Client: The target is the protein component of ribonuclease P from Rippkaea orientalis, and the binder is a nanobody.

Target sequence: MGLPKLNRLKSPREFQAVYQRGQRYQSDRLVLRVLWITDKTSNPAPTQFGIAISQKVSKKAVVRNRLKRQIKGAIRVLLPFIAPGAKIVISVRGNVSECQYEHFLRELKKLLIKAKIIYGHTREYFL

Starting nanobody: EVQLVESGGGLVQAGGSLRLSCVASGINIEGNSIAWYRQPPGNERDWVATIYESMTAYADSVKGRFTVSRDNAKNTLYLQMNSLEPEDTATYYCWDYGHNIWGQGTLVTVSS

Where do they meet?

Consultant: At the target's helical L79, P80 and F81, and at loop residues including N43, P44, P84 and Y119. Every structure and binding effect here is computed, not measured. Numbering runs sequentially along each chain, without an antibody scheme.

Client: Each mutant alters the best nanobody so far, the parent. If W95S/H99M were the only difference, would binding stay the same?

Consultant: No, predicted binding falls. In CDR3, W95 rests against target P84, while H99 only grazes L6. The mutant has no reliable pose. Losing the large ring against proline is a plausible cause, but the two mutations are not separated.

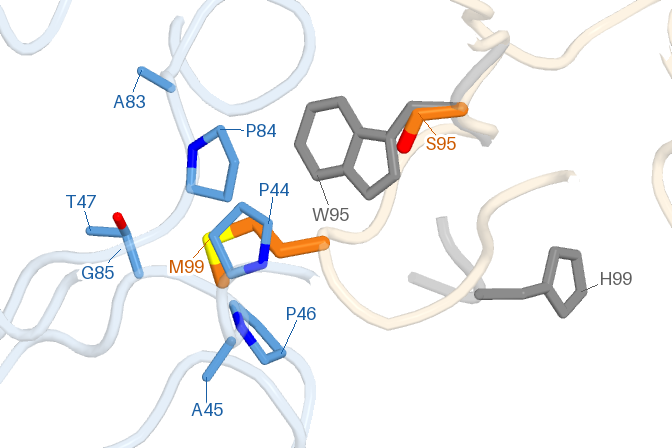
W95S/H99M on the parent's pose near target P44, P46 and P84, with old side chains gray, new ones orange and target residues blue. Dashes in these pictures mark polar contacts in a single prediction; the discussion ignores those that don't recur across predictions.

Client: Does T56I impair binding?

Consultant: No, predicted binding is about level, and the parent stays. This CDR2 position trades a backbone hydrogen bond to target Y125 for a glancing contact with E124. Binder M55 gains packing against F81, which may compensate.

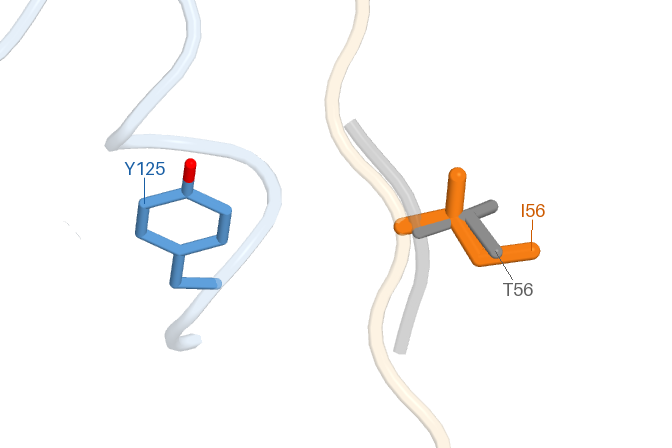
T56I beside target Y125.

Client: Is S33D/T56S likely to be harmful?

Consultant: Yes, the predicted loss is large, with no dependable pose. In CDR1, S33 touches target P80 and hydrogen-bonds to its backbone. Aspartate would put a negative charge near that carbonyl and cannot donate the bond. T56 bonds to Y125 through its backbone, so its mutation seems the lesser suspect.

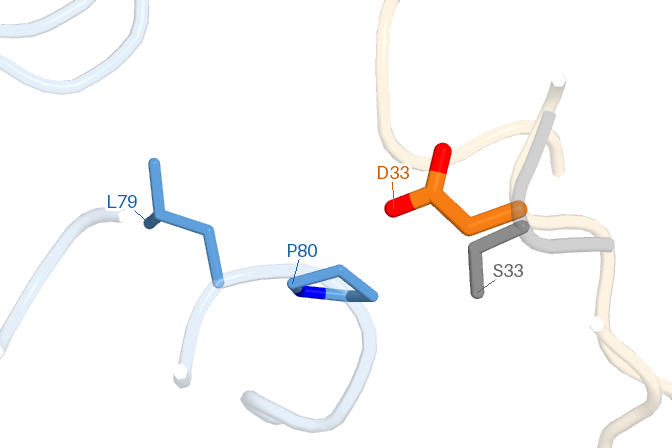
S33D on the parent's pose, with target L79 and P80.

Client: Would binding be unchanged with S33N/Y52H?

Consultant: No, it is predicted to drop sharply, and the placement becomes uncertain. Y52 in CDR2 normally covers target P80 and F81. Histidine offers a smaller, more polar ring, while asparagine may crowd the serine's spot at P80.

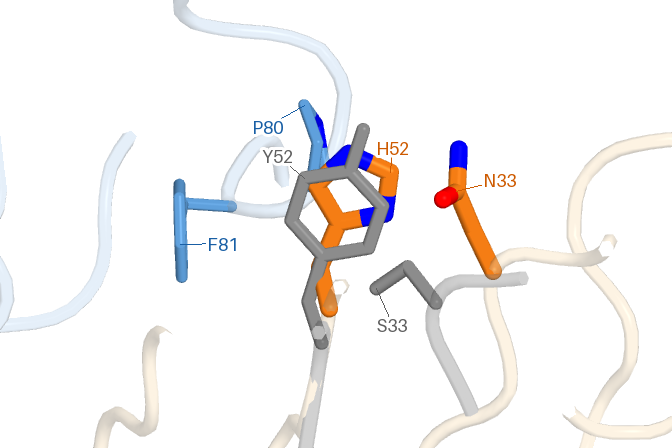
S33N/Y52H with target P80 and F81.

Client: Does Y97N weaken binding?

Consultant: No, predicted binding improves greatly, and this becomes the parent. Y97 in CDR3 leans on target L79 and P80, whereas asparagine hydrogen-bonds to the L79 backbone. The bond may help, as may shedding a bulky ring.

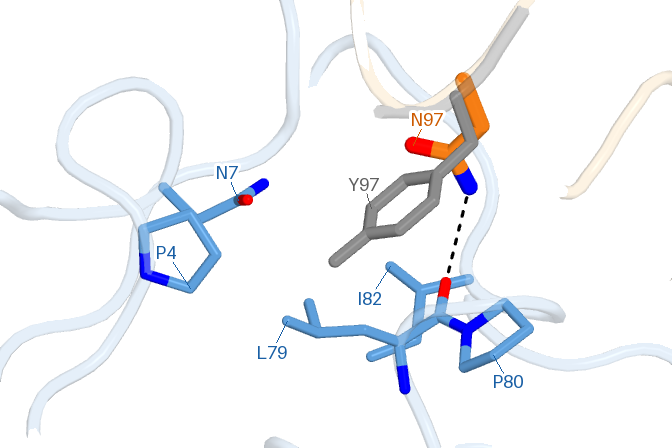
Y97N with target L79, P80 and I82.

Client: Is S33A/Y52R likely to hurt?

Consultant: Yes, predicted binding is much weaker. A33 still touches target P80, and R52 still reaches P80 and F81, but the serine's hydrogen bond is gone. That loss, or a charge against nonpolar surface, could be responsible.

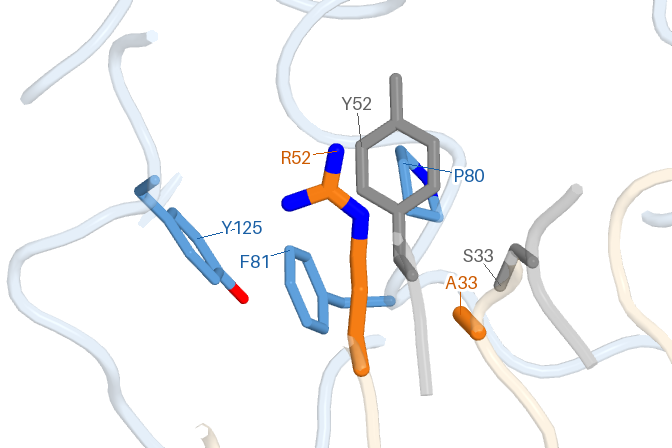
S33A/Y52R with target P80, F81 and Y125.

Client: Would Y52T/W95I leave binding as it is?

Consultant: No, modelled binding falls steeply, without a trustworthy pose. The parent has aromatic rings against target P80 and F81 and against P84. Smaller branched side chains probably cannot cover those surfaces.

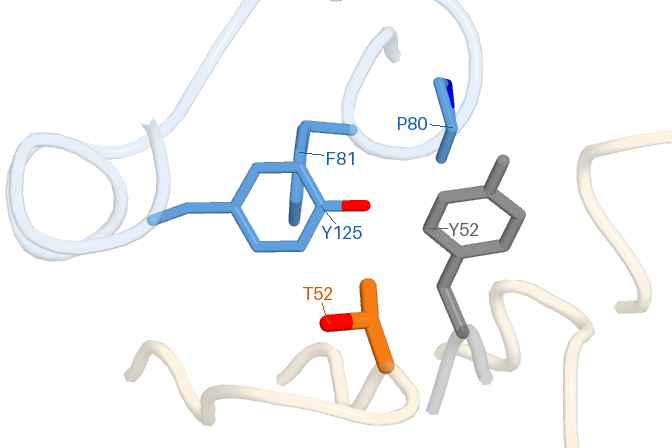
Y52T with target P80, F81 and Y125.

Client: Does S33L/M55L impair binding?

Consultant: Yes, predicted binding weakens, and the nanobody shifts. L33 meets target L79 instead of bonding to P80, and residue 55 moves from Y125 to P80. Binder T50 and Y52 gain hydrogen bonds to the P80 backbone and R76, respectively. However, Y52 leaves F81, N97 loses its bond to L79, and framework W102 leaves P84, which apparently costs more.

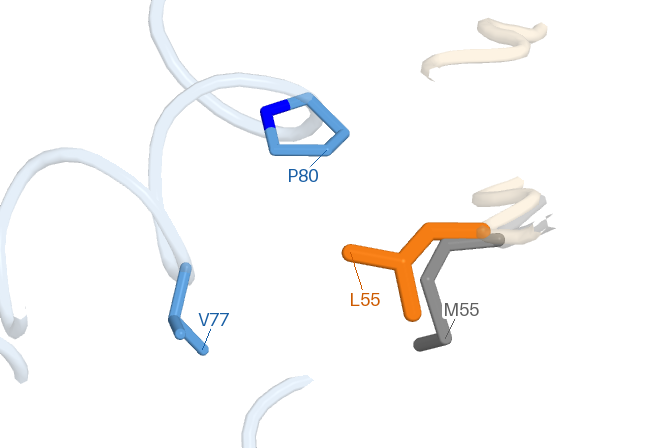
M55L with target V77 and P80, the parent overlaid on the new pose.

Client: Is A59T/G98D likely to be harmful?

Consultant: No, it is predicted to be neutral, and the parent stays. Residue 59 has no lasting target contact in either form, and residue 98 gives up only a faint touch on target L6.

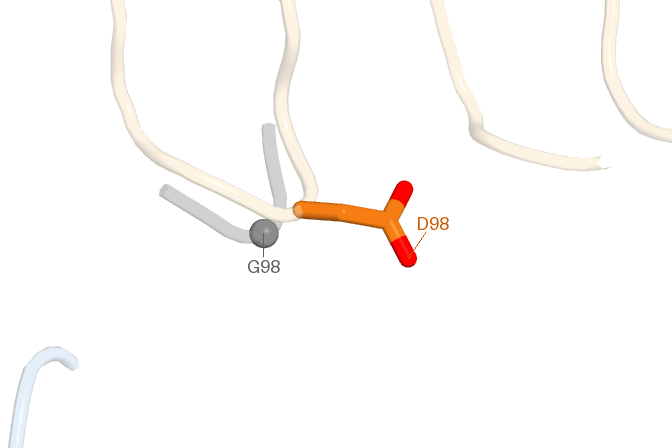
G98D, with no target residue close enough to draw.

Client: With T50E alone, would binding stay the same?

Consultant: No, computed binding is far weaker, with no settled pose. T50 in CDR2 only brushes target P80, but a longer, charged glutamate probably fits poorly beside that nonpolar ring. A light contact need not mean spare room.

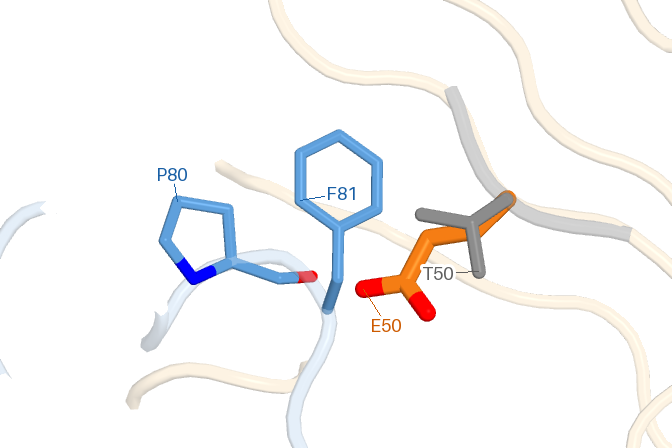
T50E on the parent's pose, with target P80 and F81.

Client: Does Y52I weaken binding?

Consultant: Yes, in the prediction it does. Isoleucine touches target P80 and F81 just as tyrosine does, so the contact partners do not explain it. A flat aromatic face may simply fit those rings better.

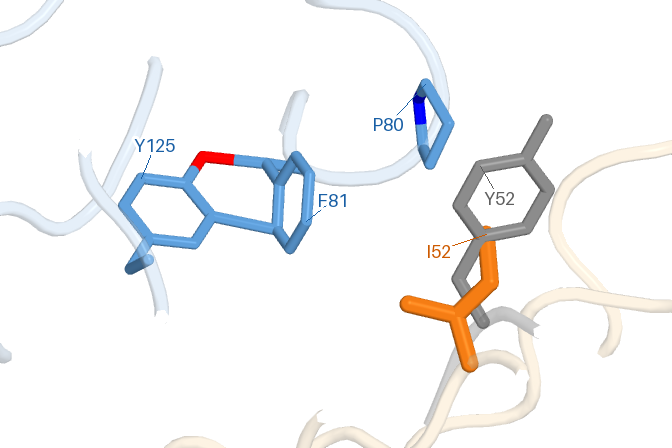
Y52I with target P80, F81 and Y125.

Client: Is S33R/Y52L likely to do harm?

Consultant: Yes, a large loss is expected, and no convincing pose emerges. Arginine is much bulkier than the serine bonded to target P80, and leucine removes the aromatic cover from P80 and F81. Either could be to blame.

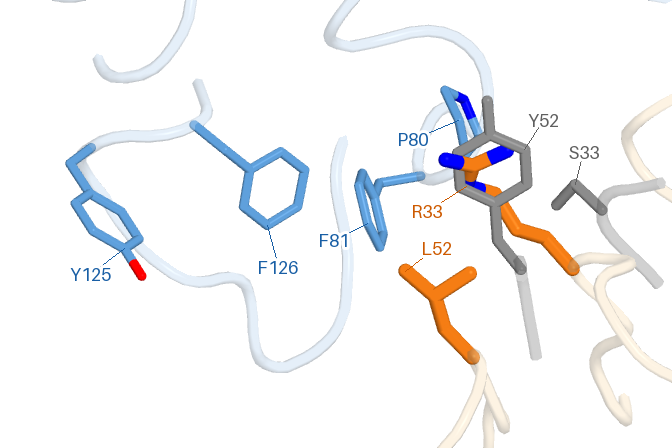
S33R/Y52L with target P80, F81, Y125 and F126.

Client: If G98D were the only difference, would binding hold steady?

Consultant: Yes, predicted binding is about the same, so the parent is retained. Aspartate again loses glycine's slight contact with target L6, which appears dispensable.

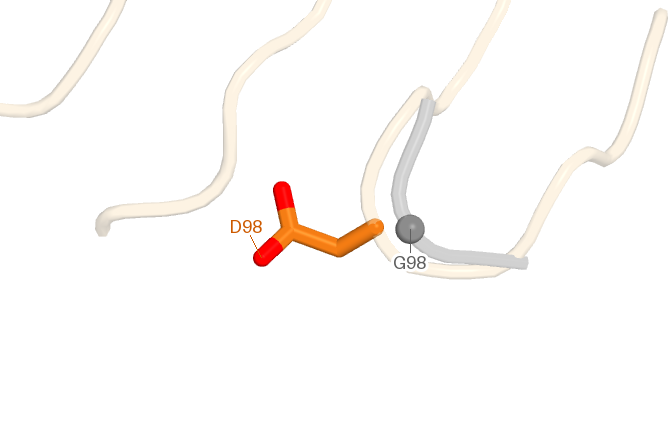
G98D, with no target residue within drawing range.

Client: Does I34M/E53K impair binding?

Consultant: No, predicted binding improves, and both mutations join Y97N in the parent. Neither position, in CDR1 and CDR2 respectively, holds a target contact before or after, so contacts do not explain the gain. Altered internal packing or charge might.

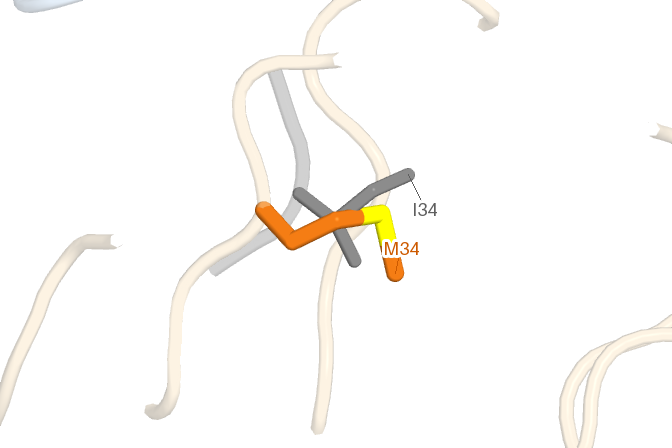
I34M, with no target residue near enough to show.

Client: Is A57L/N97V likely to be harmful?

Consultant: No, it is predicted to help, and it becomes the parent. A57 in CDR2 lies against target T122 and Y125, while leucine reaches F81 and H121. V97 rests on P80, giving up asparagine's bonds to the L79 and P80 backbone, and binder Y58 loses a backbone bond to H121. Nonpolar packing may outweigh those bonds, though neither mutation can be credited alone.

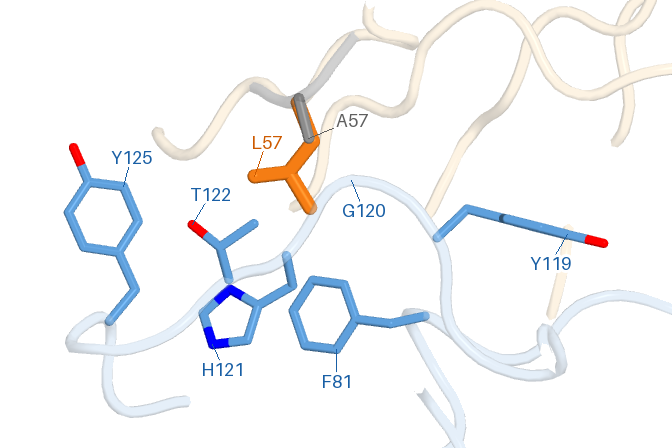
A57L with target F81, H121, T122 and Y125.

Client: Would binding be the same with Y52L/M55A?

Consultant: No, it is predicted to fall greatly, leaving the pose unresolved. In this parent, Y52 and M55 both contact target F81, and Y52 also covers P80. Shrinking both probably uncovers that patch.

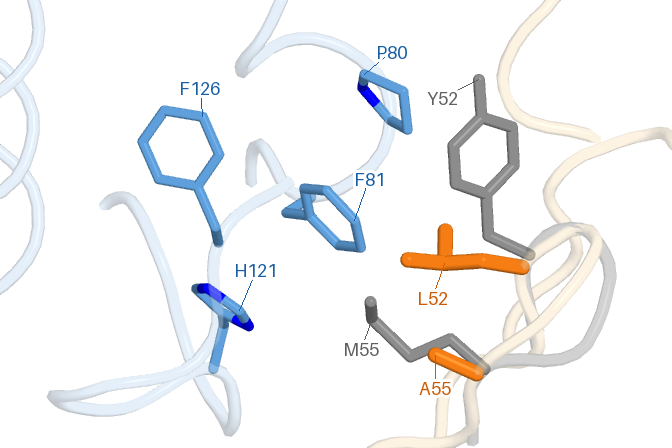
Y52L/M55A on the parent's pose, with target P80, F81, H121 and F126.

Client: Does Y52F/Y58F impair binding?

Consultant: No, predicted binding is left intact, and the parent stays. F52 keeps the contacts with target P80 and F81, suggesting that the ring matters more than the hydroxyl. Residue 58 goes from no lasting contact to grazing H121.

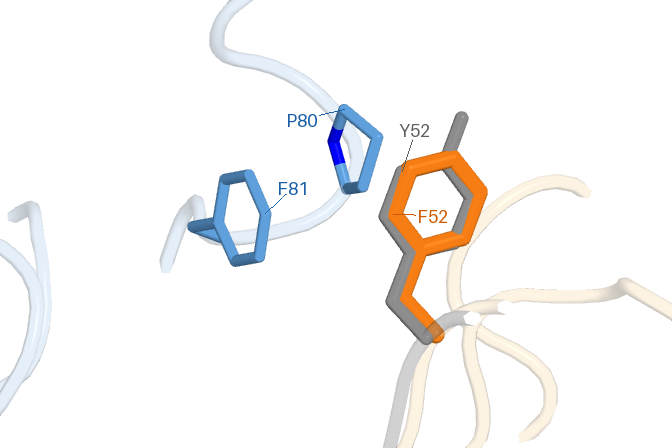
Y52F with target P80 and F81.

Client: Which design is best overall?

Consultant: The one carrying I34M/E53K/A57L/Y97V, which has a confidently modelled interface and far better predicted binding than the start.

Its sequence: EVQLVESGGGLVQAGGSLRLSCVASGINIEGNSMAWYRQPPGNERDWVATIYKSMTLYADSVKGRFTVSRDNAKNTLYLQMNSLEPEDTATYYCWDVGHNIWGQGTLVTVSS

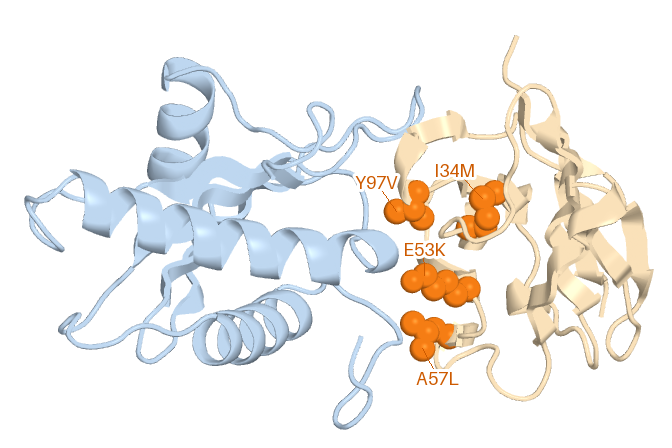
The final complex, with the target pale blue, the binder pale orange and side chains that differ from the start as orange spheres.

Client: What does this target want from a binder?

Consultant: The predictions favor nonpolar cover over target P80 and F81: tyrosine or phenylalanine at binder position 52, supported by M55, L57 and V97. At 97, compact residues appear preferable to tyrosine, and a hydrogen bond is optional. They also favor keeping the small donor S33 at the P80 backbone and the large W95 against P84, although neither is mutated alone.

The nanobody's framework supplies further contacts, with Y37 and W102 on target P84, R45 and W102 at N43 and P44, and W47 on Y119. The predictions argue against glutamate at 50 and aliphatic replacements at 52. From paired mutations, they also suggest avoiding charge at 33 or 52 and bulk at 33.